The target is a DUF1569 domain-containing protein from Seonamhaeicola.

Target sequence: MKSLFESEALEEVLLRINKLKSSSKPKWGSMNASQMVKHCHGPIEVAMGTKQLDANIGFMKKLVFRLFKSALYNDRSYKQGIPTAPEYVVRDTPVFKTEKDQLITLVKAFNGLKDKKEWNTHPLFGKLTAEQWAKSQYKHLDHHLRQFGV

Starting minibinder sequence: SNDVTKAEAKKAIKILRKIVKGMKKEIKKAEKKEGKSDEEKNEIKFDKYMVRKLSEVLDEATEDNLVEIHYRLQDTVITLAIIKLSPEAFEAAQ

Here is the predicted structure of the unmutated complex.
Amino acid sequence: MKSLFESEALEEVLLRINKLKSSSKPKWGSMNASQMVKHCHGPIEVAMGTKQLDANIGFMKKLVFRLFKSALYNDRSYKQGIPTAPEYVVRDTPVFKTEKDQLITLVKAFNGLKDKKEWNTHPLFGKLTAEQWAKSQYKHLDHHLRQFGV
Amino acid sequence: SNDVTKAEAKKAIKILRKIVKGMKKEIKKAEKKEGKSDEEKNEIKFDKYMVRKLSEVLDEATEDNLVEIHYRLQDTVITLAIIKLSPEAFEAAQ
């Protein structure tokens, strides 16, 4: 999996985001382009520590999620049509240009954190390294960029 | 390489079968409890859903498909994670 800390991966993602138009159509799912771009803010903000995900689960469930932690950052693409977490669900009518400019800002800001030493624990999957967080952010962005054919 | 081996898939499946067996016992105990809150009832519903979805995939495992089953379990676990974080997604999935 490419890492969003790599300059080539950053440049690739930024070029792909810049190809998006407000009229871009999804290959699957029900989000329009403005909603998808807004949706992509949340996971980056969680990784950066500026947004919190709350989950309280029993020990047995934690073991299941932690057994498959590599799913967040491995080379296997996400299955198409996976639901969105409620903290990331877009319910408003986003302005495409505003949300796209913010996504570009967030992606660049995340890349600037490659030397950050302390990273939050994922509420379900457990502790991730900086590199595993960076791979997870590329994986999530790549999934939605593919969803819109870019 | 990031690809899972047959040996790694077999180990993960064995571990997951033990966890699911334990979860089934805990669900039976939770179901017998009297005076459950709405939160406790919803937790039982999610736990039953989680066990069912994992068991459906685990029951298809053979010596010839362990790597495939491991990746199907991976997809199932990602979906369960999203549903656990999204009550609306859980209701739609039932």

All structures and outcomes described here were computed, and none reflects a measured affinity.

The variant Y71->E + I78->K was disfavored by the calculation relative to the starting design, which remained the template. In the binder's third helix, E71 kept the tyrosine's contact with target R76 and added a salt bridge. I78, however, had packed against target A71, Y78, I82 and F125, whereas lysine reached only Y78. Lost nonpolar packing probably outweighed the new charge pairing, although neither substitution was tested alone.

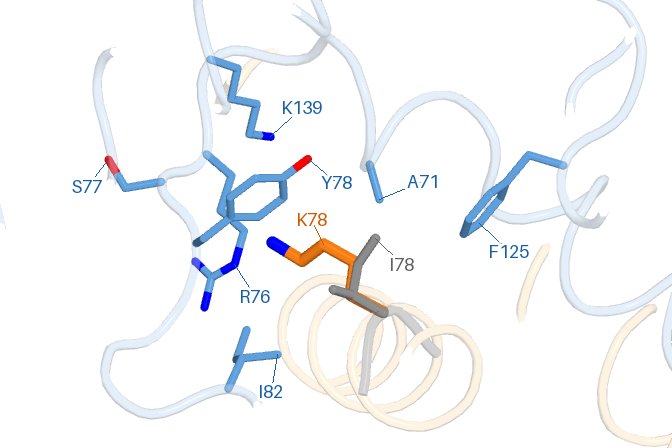
I78->K near target A71, Y78, I82 and F125, with the old side chain gray, the new one orange and target residues blue. In every panel, a dashed line is a polar contact in that particular model; the discussion ignores those that don't recur across predictions.

L54->K, in the second helix, was strongly disfavored. The leucine had only grazed target V64, yet the variant yielded no reliable bound arrangement. So small a contact hardly explains the result; a charge here may have disturbed the binder's own packing.

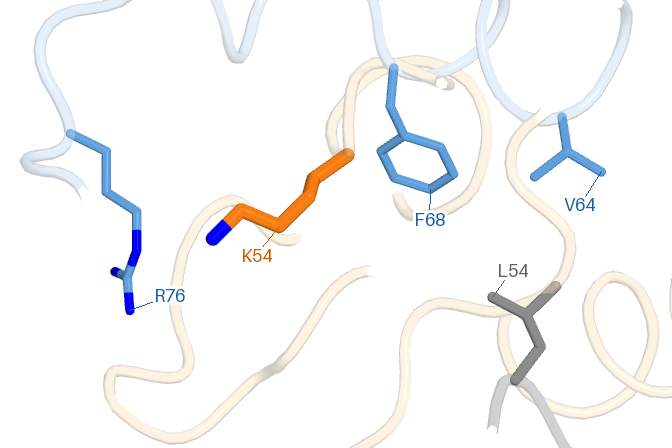
L54->K near target V64 and F68, with the variant overlaid on the earlier design's pose.

The calculation was indifferent to Q74->A, and the template kept its glutamine. Alanine in this third-helix position still touched target F68 but gave up the contact with target A71 and the hydrogen bond to target N74. That bond apparently contributed little.

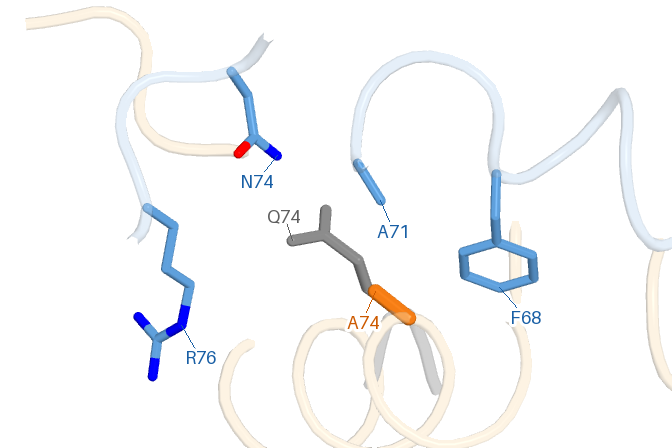
Q74->A beside target F68, A71 and N74.

H70->Y + K84->A was favored and became the template. Tyrosine packed against target F68, as histidine had. Farther along the third helix, K84 had lain against target I57, while alanine lightly brushed target I57, F65 and L124. A larger aromatic ring and the removal of a charge beside hydrophobic residues were both plausible benefits, but the pairing left their shares unresolved.

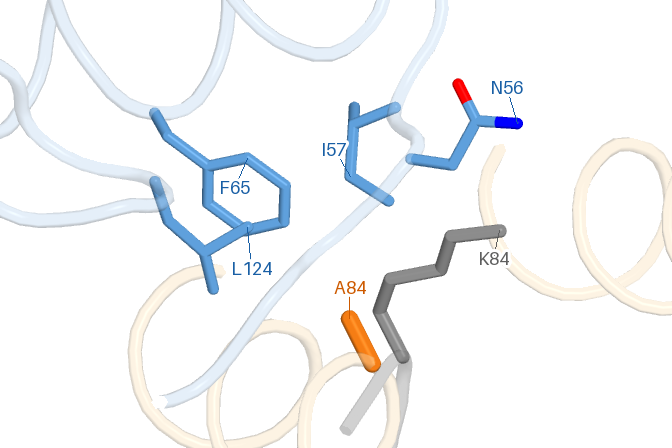
K84->A among target I57, F65 and L124.

The calculation favored I83->F, which was carried into the template as well. Isoleucine at this third-helix position had made no consistent contact, whereas phenylalanine packed against target P83. In the fourth helix, binder E88 also came to rest on target V89, and binder A93 on target Y88. Aromatic rings stack well against proline, and this one may have helped seat the neighboring helix.

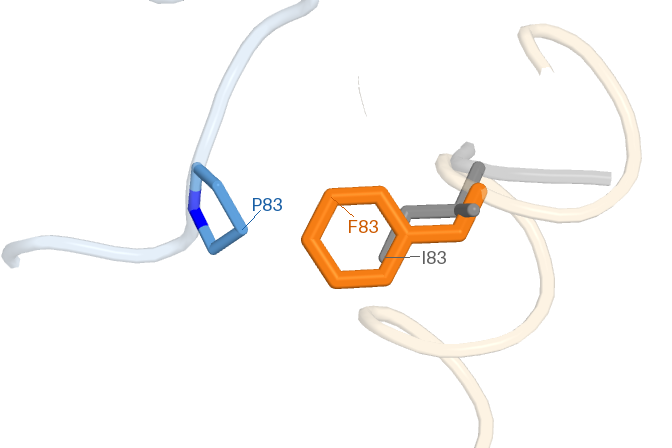
I83->F next to target P83.

M23->H + A93->V made no appreciable difference and was not adopted. In the first helix, histidine preserved methionine's contact with target M60, added packing against target K61 and hydrogen-bonded to its backbone, but binder I19 lost touch with target M60. Valine met target Y88 just as alanine had. The gains and losses may have canceled.

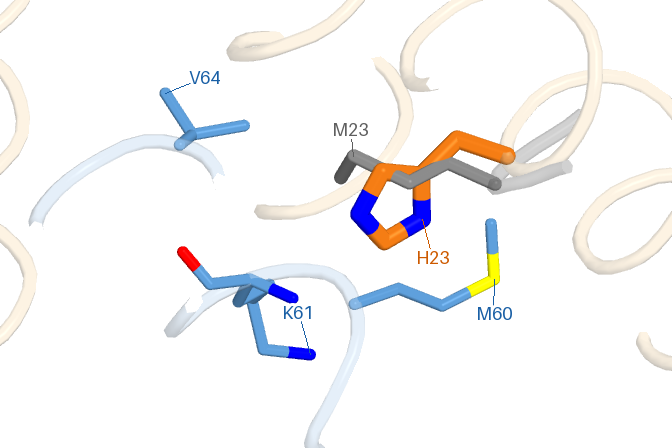
M23->H near target M60 and K61.

L85->M + A89->Y was disfavored. Methionine retained the leucine's contacts with target L53 and L124. In the fourth helix, A89 had fitted against target A85 and Y88; tyrosine instead lay along target P83, T84 and P86, hydrogen-bonding to the T84 backbone. Binder E88 lost target V89, and binder A92 and A93 lost target Y88, suggesting that the bulky ring had displaced the helix.

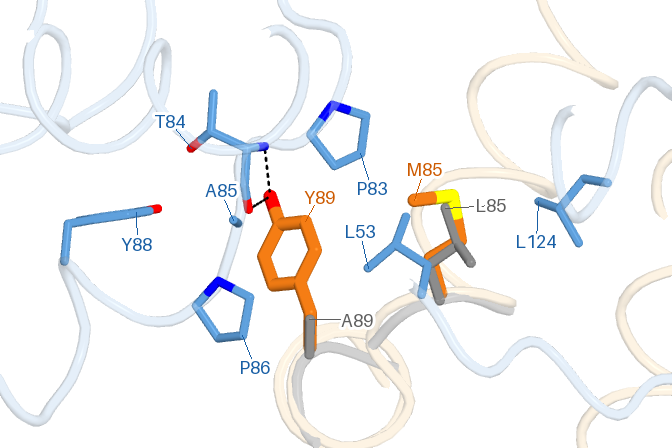
L85->M + A89->Y with target L53, L124, P83, T84, A85 and Y88.

S86->P, in the loop before the fourth helix, was also disfavored. Serine had skimmed target A85, and proline made similarly faint contacts with target D54 and Y88. Elsewhere, binder V77, I78 and F90 gained target V64, F125 and Y88, respectively, while binder I78, T79 and E88 lost target I82, P83 and V89. Proline's constrained backbone may have shifted the flanking helices into a poorer fit.

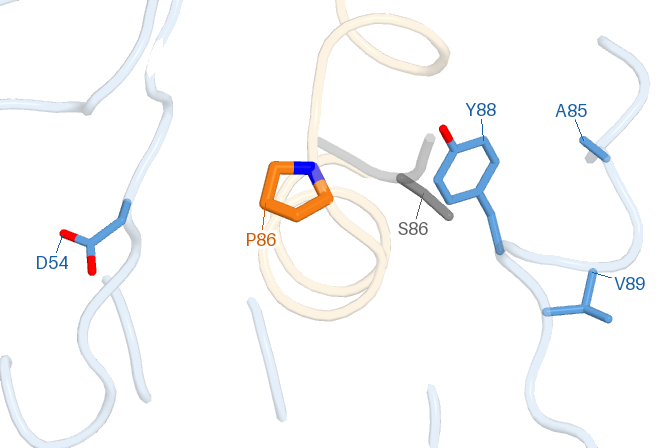
S86->P near target D54, A85 and Y88.

With D75->K + E88->A, the calculation preferred the template. Binder D75 had packed against target K79, but lysine, which like charge could repel, only grazed target S77. Alanine exchanged the glutamate's packing on target V89 for a slight touch on target P86. Although binder I82 gained target I82, binder A92 and A93 left target Y88. Either substitution could have been responsible.

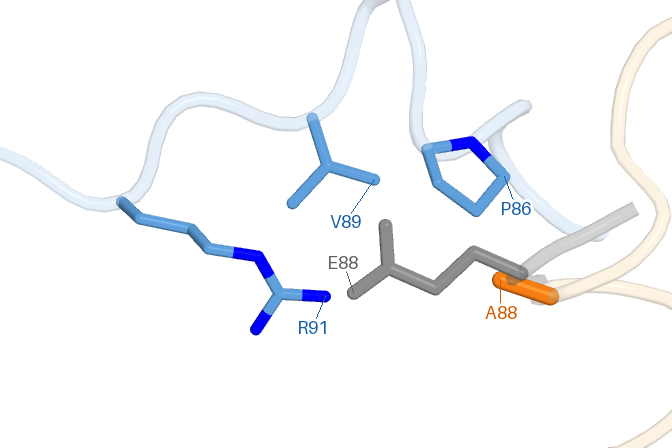
E88->A near target P86, V89 and R91.

D47->N was neither favored nor disfavored, so aspartate stayed. Its salt bridge from the second helix to target K61 gave way to a hydrogen bond and packing against the same lysine. A neutral polar partner seemed sufficient here.

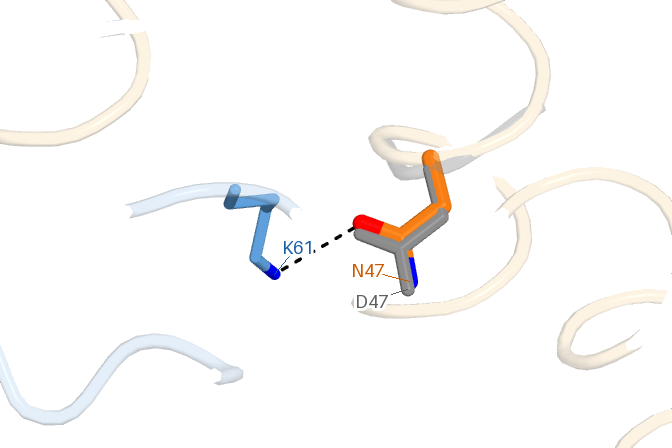
D47->N facing target K61.

The calculation disfavored A81->S + A84->L. Serine kept the alanine's contacts with target F65 and F125, and leucine extended position 84 from target F65 to target I57 and L124. Binder I78 and S86 also gained contacts, but binder L54, E88 and A92 lost target V64, V89 and Y88, respectively. A hydroxyl may have been ill suited to the aromatic patch, or leucine may have propped the surfaces apart.

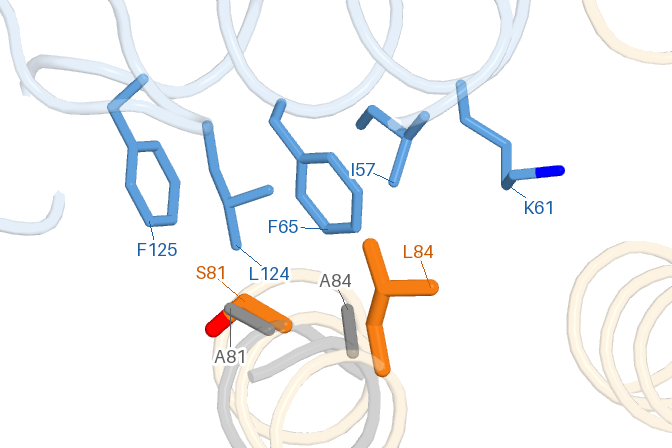
A81->S + A84->L against target I57, F65, L124 and F125.

E88->D + A93->L came out about level with the template and was set aside. The shorter aspartate scarcely reached target V89, leucine maintained the contact with target Y88, and binder F83 now touched that tyrosine too. Position 93 thus appeared to have room for a larger aliphatic group.

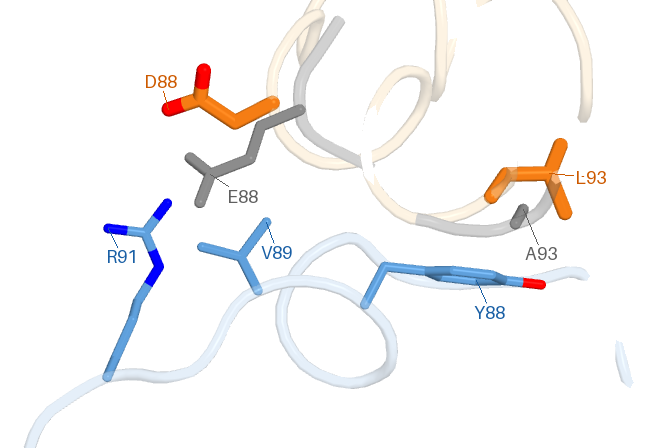
E88->D + A93->L near target Y88 and V89.

D75->Q + L80->W was heavily disfavored by the calculation. Glutamine remained against target K79. L80, in the third helix, had packed on target F65, whereas tryptophan spread over target K61, V64 and F65. Binder F46 and M50 lost target K61, and binder I19 moved from target M60 to V64. New contacts from binder A12 to target L67 and binder Y70 to target S70 did not compensate. Crowding by the indole was a likely cause, though the loss of charge at position 75 could have contributed.

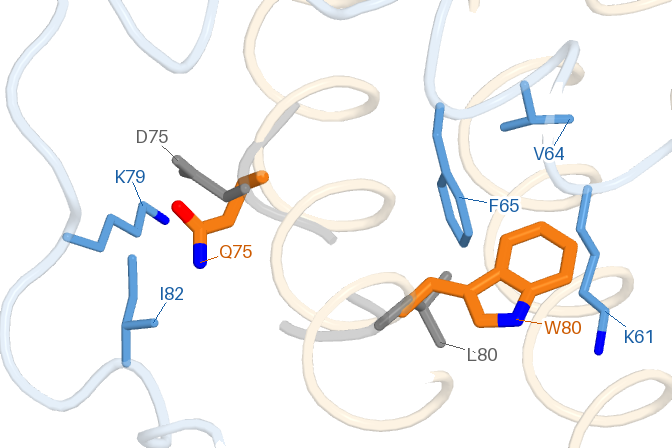
D75->Q + L80->W with target K61, V64, F65 and K79.

E26->I left the prediction essentially unchanged and was not retained. Isoleucine turned a marginal contact between the first helix and target M60 into proper packing, but extra hydrophobic surface here brought no evident benefit.

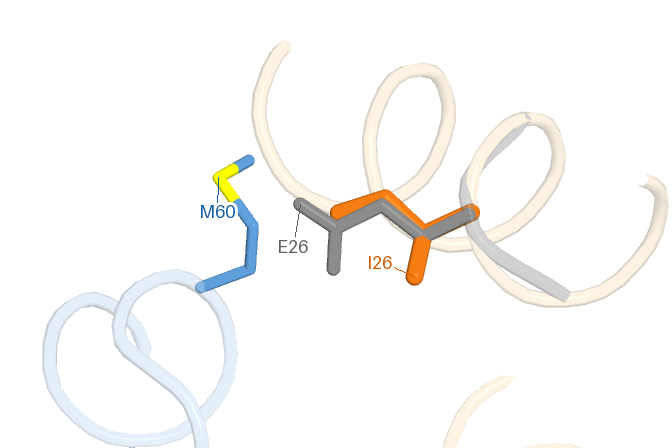
E26->I beside target M60.

K29->A was likewise neutral, and the template stood. Neither side chain at this first-helix position made a persistent contact with the target, consistent with a site outside the interface.

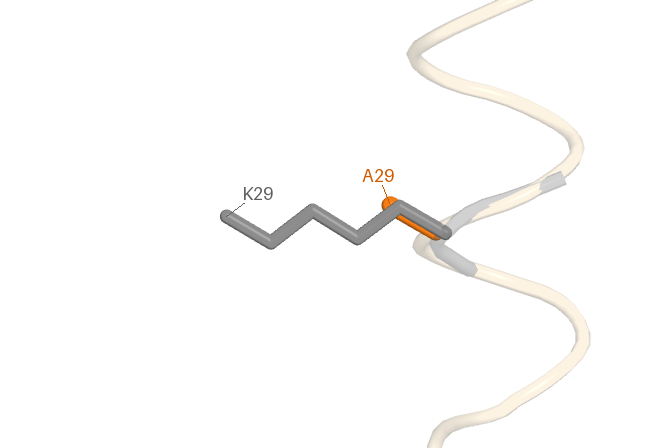
K29->A, with no target residue close enough to be drawn.

The calculation showed no preference between L73->E and the template, which kept leucine. Glutamate still packed against target F68 from the third helix, while binder I19 gained target V64 and binder A84 gained target L124. Its methylene groups may have supplied the contact while the carboxylate stayed solvated.

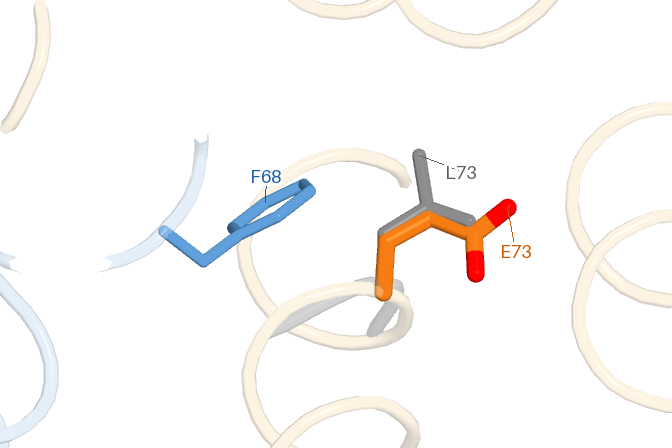
L73->E against target F68.

E43->Q had no clear effect and was not kept. The salt bridge from the second helix to target K61 dwindled to light contacts with target N56 and K61. Binder A84 gained target L124, and binder E88 lost target V89. As at position 47, this charge seemed individually dispensable.

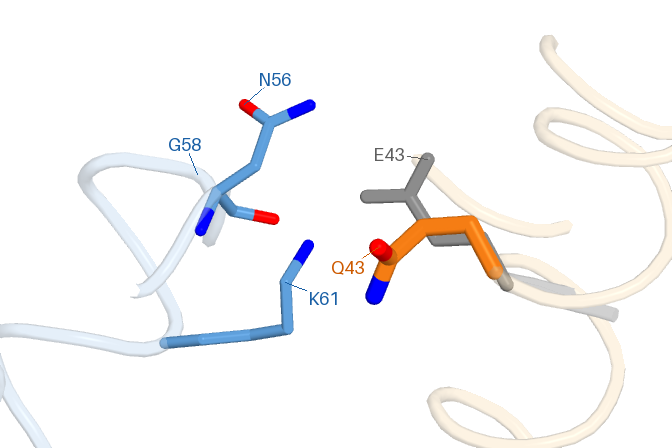
E43->Q near target N56 and K61.

The best design overall carried H70->Y + I83->F + K84->A. It was strongly favored over the starting design, and its interface was predicted with confidence.

Final sequence: SNDVTKAEAKKAIKILRKIVKGMKKEIKKAEKKEGKSDEEKNEIKFDKYMVRKLSEVLDEATEDNLVEIYYRLQDTVITLAIFALSPEAFEAAQ

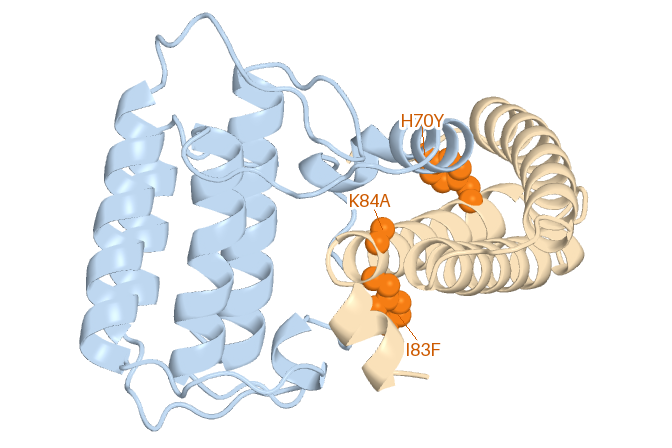
The whole final complex, with the target pale blue, the binder pale orange and the side chains that differ from the start as orange spheres.

Taken together, the predictions favored a closely fitted, largely nonpolar face. Binder I15, L16, I19, M23, M50 and L54 covered the target's helical stretch from M60 to F68, while binder V77, L80 and A81 gathered around target F65. Binder I78 lay against target A71, Y78 and I82, and binder L85 against target L53 and L124. The clearest single gain came from an aromatic ring at position 83 against target P83. Tyrosine at 70, on target F68, and alanine at 84 were favored as a pair. Small side chains at 81, 84 and 89 appeared to suit the close approach to target F65 and Y88.

The calculation argued against lysine at 54 and proline at 86 and, on the weaker evidence of paired substitutions, against lysine at 75 or 78, serine at 81 and added bulk at 80, 84 or 89. The salt bridges to target K61 and the hydrogen bond to target N74 could each be given up singly with little predicted cost. Added contacts counted for little when existing packing was lost to make room for them.